Biochemist: The target is a DUF4259 domain-containing protein from Planctomycetaceae: MGAWGYNTFEDDSTCDWAYDLYTAKNTVQFLRESLTPEDSDDYLEYDDCCSILGAAETVYSLLFEVRDSPPVEFQEWVQNHRGLDVTDLKPVCVLGLNRVLSKNSELNELWSENSTEYPEWKGNIERMIHAFNA

The starting binder is a nanobody: DVQLVESGGGLVQAGGSLGLSCAASGTSAGISLMGWYRQAPGKQREMVATSFTPDFADYADSAKGRFTISRDNAKNTVYLQMNSLKPEDTAVYYCNYWGLDNAVDVENYWGQGTQVTVSS

Computed backbone of the complex, before any changes:
């Protein structure tokens, strides 16, 4: 696991994903594709989980607030894209985040082995789900 | 296409209980999120509860502690047990289904709704 914390951008894979966000030509399409990765057998591999989390955090940040002091480049990106309408992505985010929290998620399997931090990691995701559902 | 068959609803006294049921049919292989929304007269439709797996549910603040969503994935059926009902719970309650059709397309379906009326 390439994570150093339980916040979304405290992971090498998620930070790598963010560089693709910064250069996307069609941001809304890039976010939608990130939220709906193709996979075999309905199993989410680690990098697909991180792509979903990164995209959902981006939509959350655009609609509500930037959380947990992500990289300055991400914070600047969000500020420069405040006019982007991503409201239609809310249900896609909820579905993707629920997939990340499912038993068919490599990231959930790995975090569930860390009894101390798993509630924090899971709670961060559940708060996004709740906000998108409101 | 997905079809949602709702049952339940009706008139109940404040403090009473009511159970709603919604079965989905025609679902494609894949994953789905089911839930209940409600709309009171003159208000926007709002989430009440959603369930992805039998062990995970999200609730509106107004429903926490009083309502329980449960899901039987084998039957593609979602239930809403409503306890300690208040007049402000009066609304049309809609079953909702979100799913990935063939792993790429997000689909959203709504039931016809069922009236819940809580008298004081």
């Amino acid at each position: 696991m390439g994570a150093w914390g339980y916040n979304t951008f405290e992971d090498d894979s998620t930070c790598d994903w963010a560089y693709d966000l910064y250069t996307a030509k069609n941001t809304v399409q890039f976010l939608r594709e990130s939220l709906t990765p193709e996979d075999s057998d309905d199993y989410l591999e680690y990098d697909d989980c991180c792509s979903i989390l990164g995209a959902a955090e981006t939509v959350y940040s655009l609609l509500f607030e930037v959380r947990d002091s992500p990289p300055v480049e991400f914070q600047e990106w969000v500020q420069n894209h405040r006019g982007l309408d991503v409201t239609d992505l809310k249900p896609v985010c909820v579905l993707g985040l629920n997939r990340v929290l499912s038993k068919n998620s490599e990231l959930n399997e790995l975090w569930s082995e860390n009894s101390t931090e798993y509630p924090e990691w899971k709670g961060n995701i559940e708060r996004m789900i709740h906000a998108f559902n409101a | 296409d997905v079809q949602l068959v709702e049952s339940g609803g009706g008139l109940v006294q404040a403090g009473g209980s009511l159970g709603l049921s919604c079965a989905a049919s025609g679902t494609s292989a894949g994953i789905s999120l089911m839930g209940w929304y409600r709309q009171a007269p003159g208000k926007q439709r709002e989430m009440v509860a959603t369930s992805f797996t039998p062990d995970f549910a999200d609730y509106a603040d107004s429903a926490k502690g009083r309502f329980t969503i449960s899901r039987d994935n084998a039957k593609n059926t979602v239930y809403l047990q409503m306890n300690s009902l208040k007049p402000e719970d009066t609304a049309v309650y809609y079953c909702n289904y979100w799913g990935l059709d063939n792993a790429v397309d997000v689909e959203n379906y709504w039931g016809q709704g069922t009236q819940v009326t809580v008298s004081s």

Structural biologist: All structures and effects of sequence changes here are inferred from computer predictions, not measured.

Biochemist: What happens with isoleucine in place of the binder's Leu33 and valine in place of Leu100?

Structural biologist: A predicted loss. Leu33 originally rests against target Val94, and Leu100 against target Leu95 and Arg99. Both replacements branch nearer the backbone and may fit less well, but no reliable pose emerges.

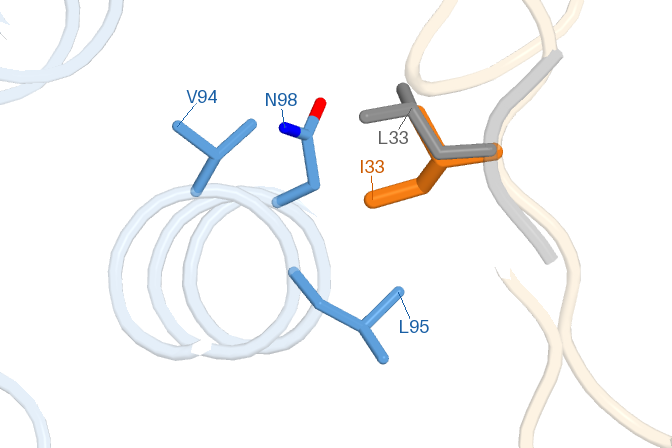
Isoleucine (orange) in place of Leu33 (gray), overlaid on the earlier pose with target Val94, Leu95 and Asn98 (blue). The close-ups each come from a single predicted structure, whose polar contacts are dashed; only those that persist from model to model count as bonds in the text.

Biochemist: And aspartate in place of Ile31, glycine in place of Phe52 and phenylalanine in place of Trp98?

Structural biologist: Also a predicted loss, with the binder's placement uncertain. Originally, Ile31 meets target Arg99, Trp98 meets target Pro91, and Phe52 covers target Leu95, Asn98 and Arg99. Together the changes may remove too much nonpolar surface.

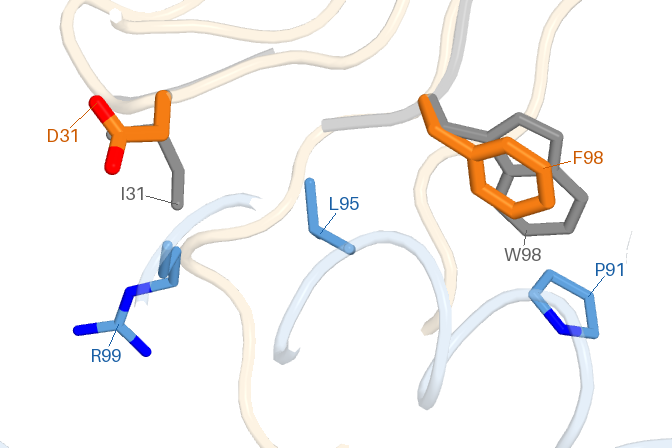
Phenylalanine in place of Trp98 and aspartate in place of Ile31, overlaid on the earlier pose with target Pro91, Leu95 and Arg99.

Biochemist: What about arginine in place of Gly30, tyrosine in place of Phe56 and glycine in place of Tyr59?

Structural biologist: The prediction is a loss. Gly30 has no steady partner, but Phe56 lies against target Asn98, Leu101, Glu126 and Ile129, and Tyr59's backbone hydrogen-bonds to target His130. Glycine might loosen that backbone, though there is no dependable pose to check.

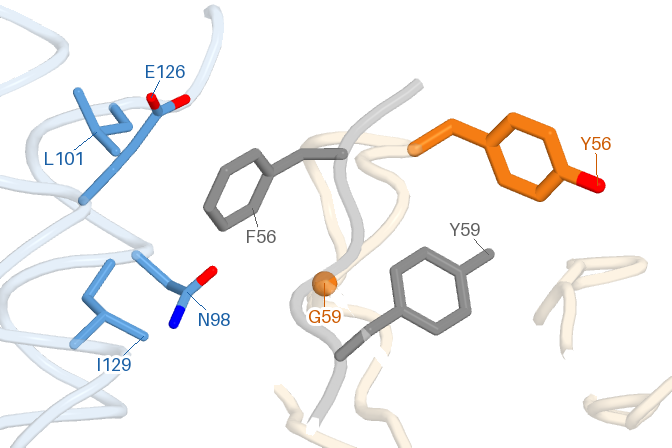
Tyrosine in place of Phe56 and glycine in place of Tyr59, overlaid on the earlier pose with target Asn98, Leu101, Glu126 and Ile129.

Biochemist: Tyrosine in place of Phe52, with tryptophan in place of Tyr59?

Structural biologist: That brings a predicted loss. Bulkier aromatics may disturb the packing around target Leu95 or the bond to target His130, but the new contacts are uncertain.

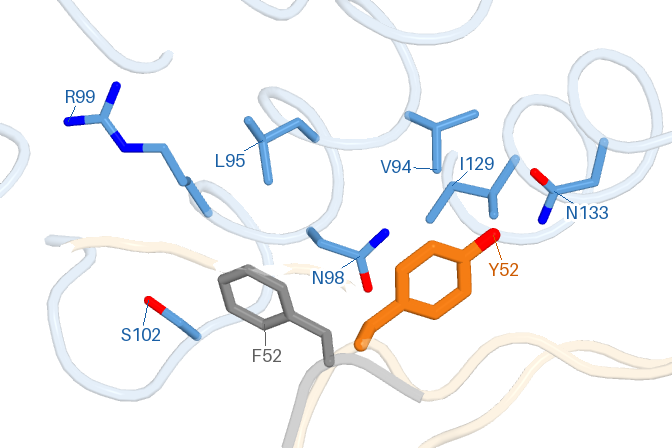
Tyrosine in place of Phe52, overlaid on the earlier pose with target Leu95, Asn98 and Arg99.

Biochemist: How about lysine in place of Gly30, threonine in place of Phe56 and arginine in place of Ala103?

Structural biologist: A predicted gain, making this design the current lead. The contacts don't explain it: neither positive side chain finds a steady partner, and Thr56 only grazes target Asn98. The aromatic ring at binder position 56 appears dispensable.

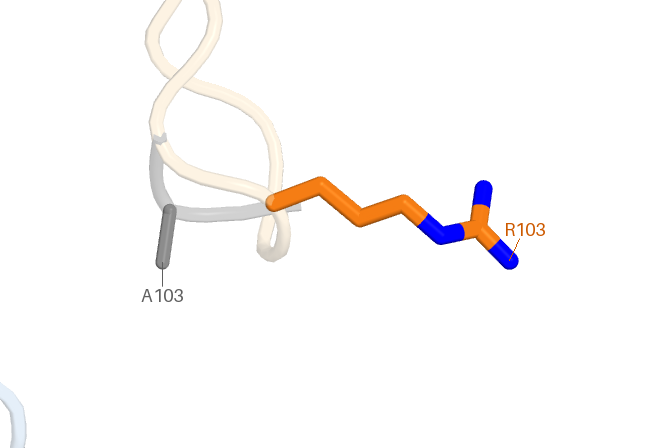
Arginine in place of Ala103, with the old binder overlaid on the new pose and no target residue close enough to draw.

Biochemist: From there, isoleucine in place of Trp98 and glycine in place of Val104?

Structural biologist: The predicted gain is large, and both carry forward. Ile98 keeps target Pro91 and adds target Leu95, suggesting that a compact aliphatic group suits this nonpolar patch. Gly104, like the valine, brushes target Thr36. Binder Ile31 gains target Asp42, Leu33 moves from target Val94 to Asn98, and binder Tyr37 takes over from Thr50 and Asp58 in hydrogen-bonding target Asn133. Neither change can be credited alone.

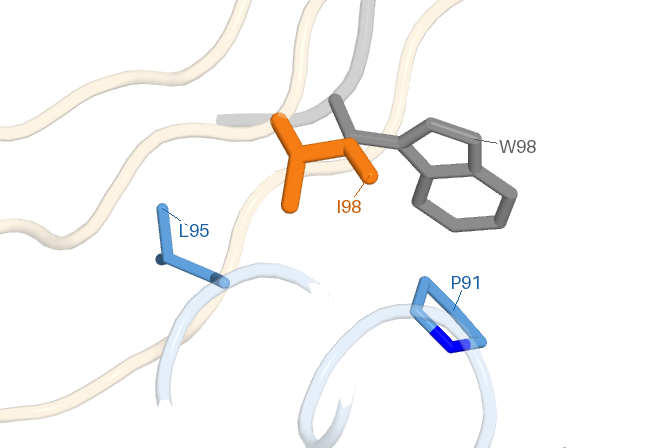
Isoleucine in place of Trp98, with target Pro91 and Leu95.

Biochemist: Tryptophan in place of Ile31, asparagine in place of Phe52 and isoleucine in place of Asn108?

Structural biologist: Together they give a predicted loss. Trp31 trades target Asp42 for Ser102, and Ile108 still meets target Pro91. Small, polar Asn52 gives up the ring's packing, which may matter, and binder Asp55 loses its salt bridge to target Lys103.

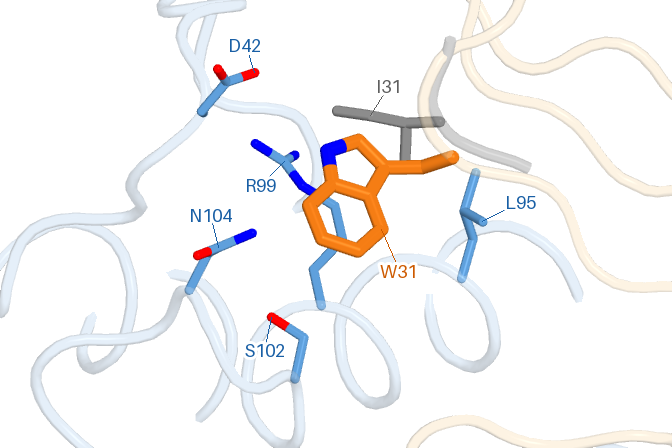
Tryptophan in place of Ile31, with target Asp42, Arg99 and Ser102.

Biochemist: What of proline in place of Ile98 and aspartate in place of Gly99?

Structural biologist: A loss is predicted. The binder shifts, and Pro98 keeps target Leu95 but loses Pro91. Proline may distort the backbone, while Asp99 brings a charge close to that nonpolar leucine.

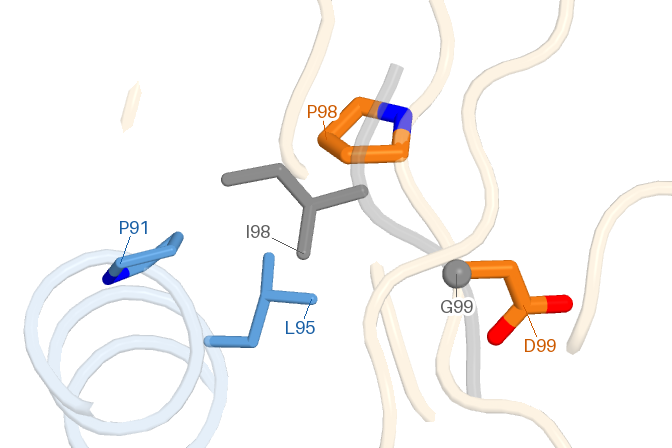
Proline in place of Ile98 and aspartate in place of Gly99, with target Pro91 and Leu95.

Biochemist: Isoleucine in place of Leu33, with serine in place of Asp55?

Structural biologist: A large predicted loss, with no trustworthy pose. Neutral serine cannot keep the salt bridge to target Lys103, and isoleucine may not reproduce leucine's fit against target Asn98.

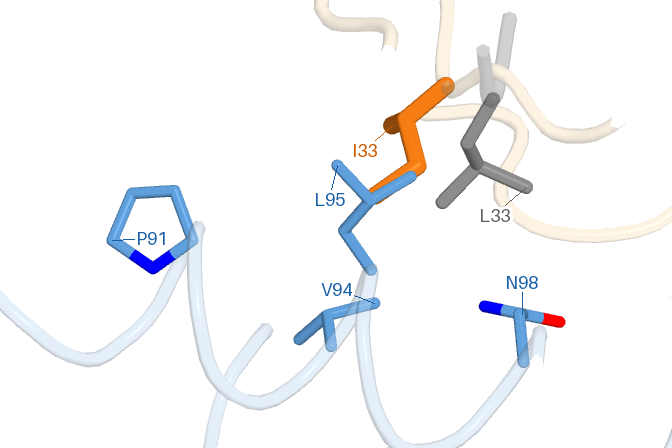
Isoleucine in place of Leu33, with target Val94, Leu95 and Asn98.

Biochemist: And glutamate in place of Asp55, threonine in place of Ala57 and glutamate in place of Asn108?

Structural biologist: The prediction is essentially unchanged, so the current lead stays. Glu55 only skims target Lys103, position 57 still lacks a steady partner, and Glu108 keeps target Pro91. That salt bridge may therefore be optional.

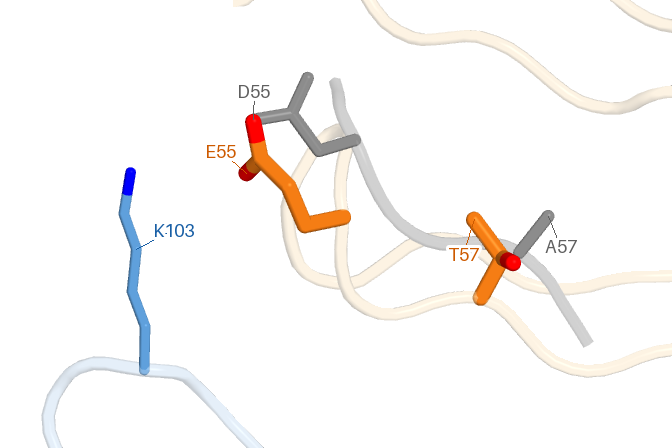
Glutamate in place of Asp55 and threonine in place of Ala57, with target Lys103.

Biochemist: Phenylalanine in place of Ile98 and histidine in place of Asn108?

Structural biologist: This design shows a large predicted loss. Phe98 adds target Val92, but His108 leaves target Pro91, and contacts with target Asp42 and Asn98 drop away at binder Ile31 and Leu33. The ring may gain local packing at the expense of the wider fit.

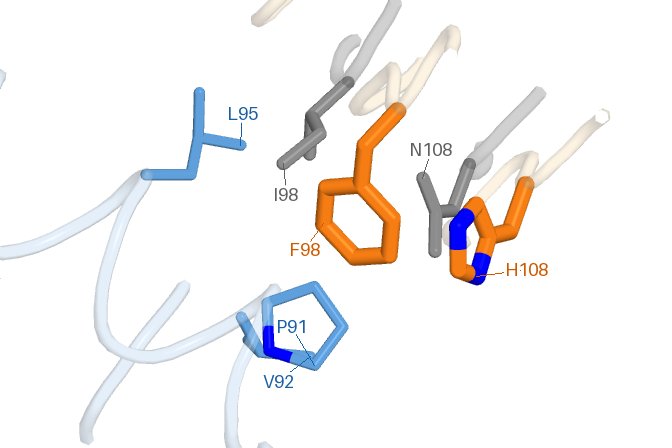
Phenylalanine in place of Ile98 and histidine in place of Asn108, with target Pro91, Val92 and Leu95.

Biochemist: What about leucine in place of Ile31 and asparagine in place of Ser32?

Structural biologist: Again the predicted loss is large. Leu31 keeps target Arg99 but loses Asp42, while Asn32, like serine, hardly reaches target Leu95. So small a difference doesn't explain the size of the loss.

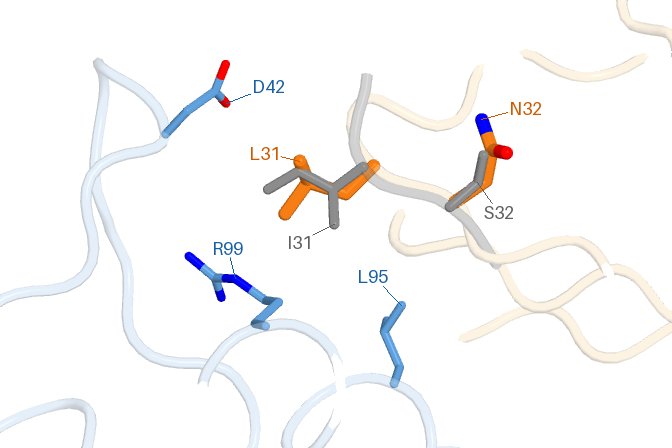
Leucine in place of Ile31 and asparagine in place of Ser32, with target Asp42, Leu95 and Arg99.

Biochemist: Glutamate in place of Ser32 and proline in place of Leu33?

Structural biologist: They bring a large predicted loss. Glu32 presses on target Leu95, probably a poor setting for a charge, and Pro33 adds target Val94. The binder shifts, pulling its Ile31 off target Asp42 and Arg99 and bringing its Lys30 near that like-charged arginine.

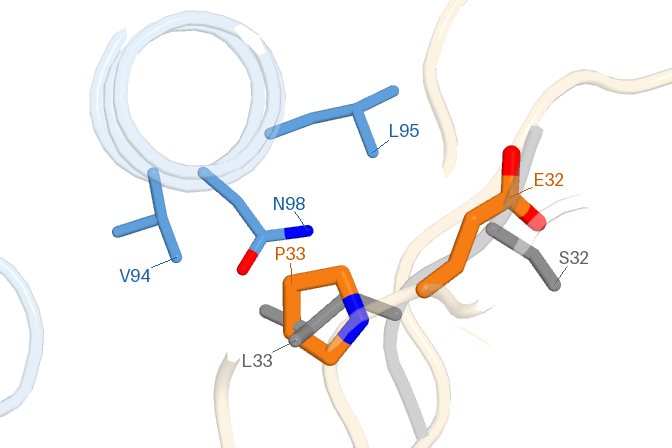
Proline in place of Leu33 and glutamate in place of Ser32, with target Val94, Leu95 and Asn98.

Biochemist: How does isoleucine in place of Leu33 fare with serine in place of Gly99?

Structural biologist: It comes out as a large predicted loss. Ile33 trades target Asn98 for Val94 and Leu95, while Ser99 stays peripheral. The pose moves, and binder Tyr37 loses its bond to target Asn133. Every design with Ile33 has lost ground, which casts suspicion on its shape without isolating it.

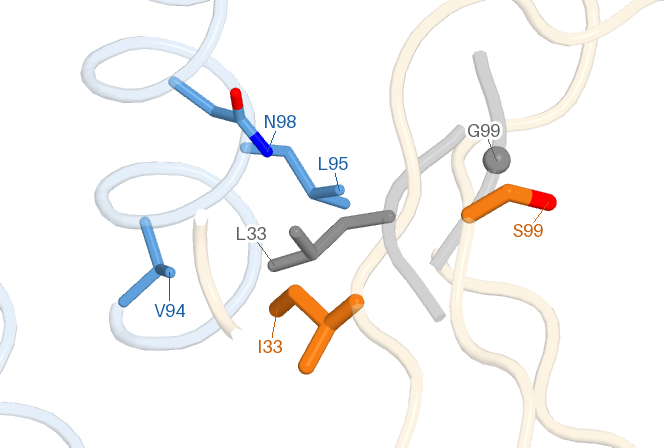
Isoleucine in place of Leu33 and serine in place of Gly99, with target Val94, Leu95 and Asn98.

Biochemist: Threonine in place of Ile98, alanine in place of Gly104 and isoleucine in place of Asn108?

Structural biologist: A predicted loss. Ala104 grazes target Thr36 and Glu38, and Ile108 keeps target Pro91. Thr98 holds target Leu95 but loses Pro91, perhaps being too small and polar to span both.

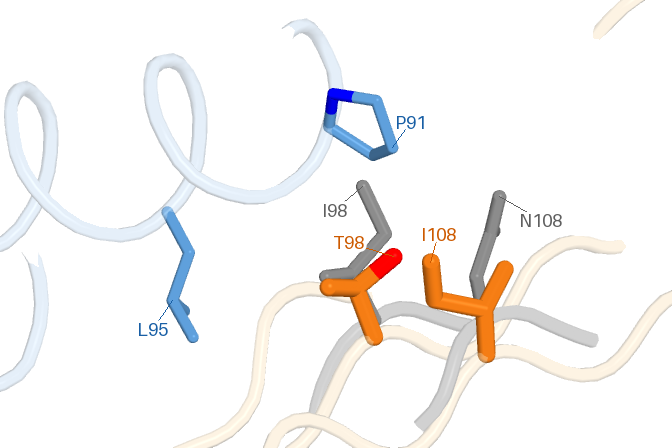
Threonine in place of Ile98 and isoleucine in place of Asn108, with target Pro91 and Leu95.

Biochemist: Leucine in place of Phe52 and isoleucine in place of Asp101?

Structural biologist: This pair gives a predicted gain and joins the current lead. Leu52 keeps target Asn98 and Arg99 while releasing Leu95 and Ser102. Unlike the aspartate, Ile101 brushes target Glu38, and binder Arg103 now lies against target Glu33 and makes a backbone hydrogen bond to Glu38. Removing a negative charge may let the loop approach this acidic patch, though either change could be responsible.

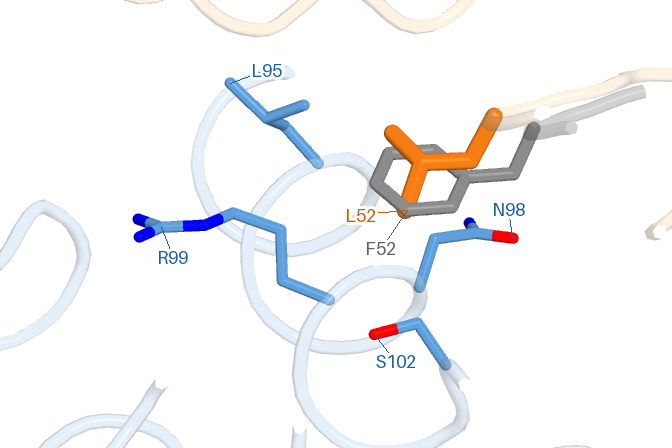
Leucine in place of Phe52, with target Leu95, Asn98, Arg99 and Ser102.

Biochemist: And glutamate in place of Asp55, phenylalanine in place of Ile98 and asparagine in place of Gly104?

Structural biologist: The result is a predicted loss. Asn104 keeps glycine's backbone bond to target Thr36 and adds hydrogen bonds to target Glu33, while Phe98 reaches target Val92. However, binder Val106 loses that valine, binder Arg103 loses its bond to target Glu38, and Glu55 gives up the salt bridge. The new contacts may displace more useful ones.

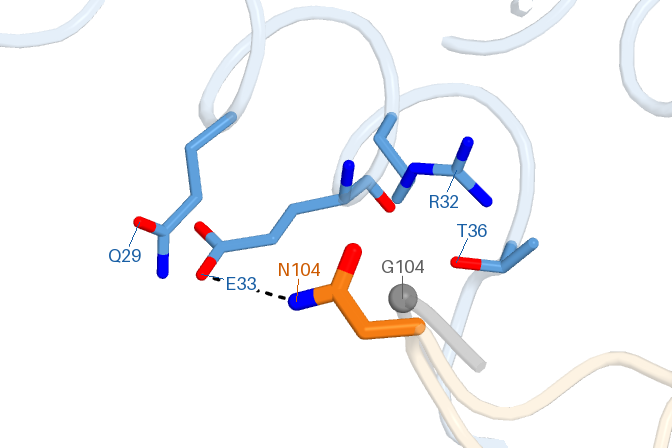
Asparagine in place of Gly104, with target Arg32, Glu33 and Thr36.

Biochemist: Which design is best overall?

Structural biologist: The one carrying Lys30, Leu52, Thr56, Ile98, Ile101, Arg103 and Gly104, a large predicted gain over the start with a confidently modelled interface: DVQLVESGGGLVQAGGSLGLSCAASGTSAKISLMGWYRQAPGKQREMVATSLTPDTADYADSAKGRFTISRDNAKNTVYLQMNSLKPEDTAVYYCNYIGLINRGDVENYWGQGTQVTVSS

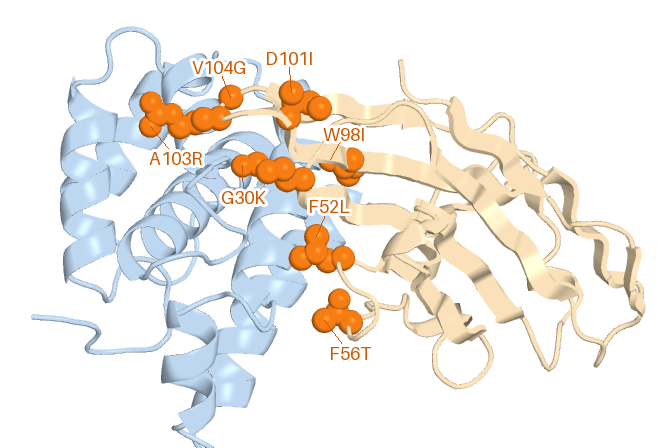
The final complex, with the target pale blue, the binder pale orange and the changed side chains as orange spheres.

Biochemist: So what does this target want from a binder?

Structural biologist: The predictions favor medium-sized aliphatic side chains along the target's helix: binder Ile98 on target Pro91 and Leu95, Leu33 on target Val94 and Asn98, Leu52 on target Asn98 and Arg99, and Ile31 on target Arg99 and nearby Asp42. Around these, binder Tyr37, Asp58 and Asp55 offer polar partners to target Asn133, His130 and Lys103, respectively. Near the target's acidic Glu33 and Glu38, the favored binder loop carries uncharged Ile101, positive Arg103 and small Gly104.

They disfavor designs with aromatics, proline or threonine at binder position 98, isoleucine or proline at 33, glycine, asparagine or tyrosine at 52, or the replacements tried at 31, 32 and 99. Since changes always come in groups here, each single-position preference is an inference.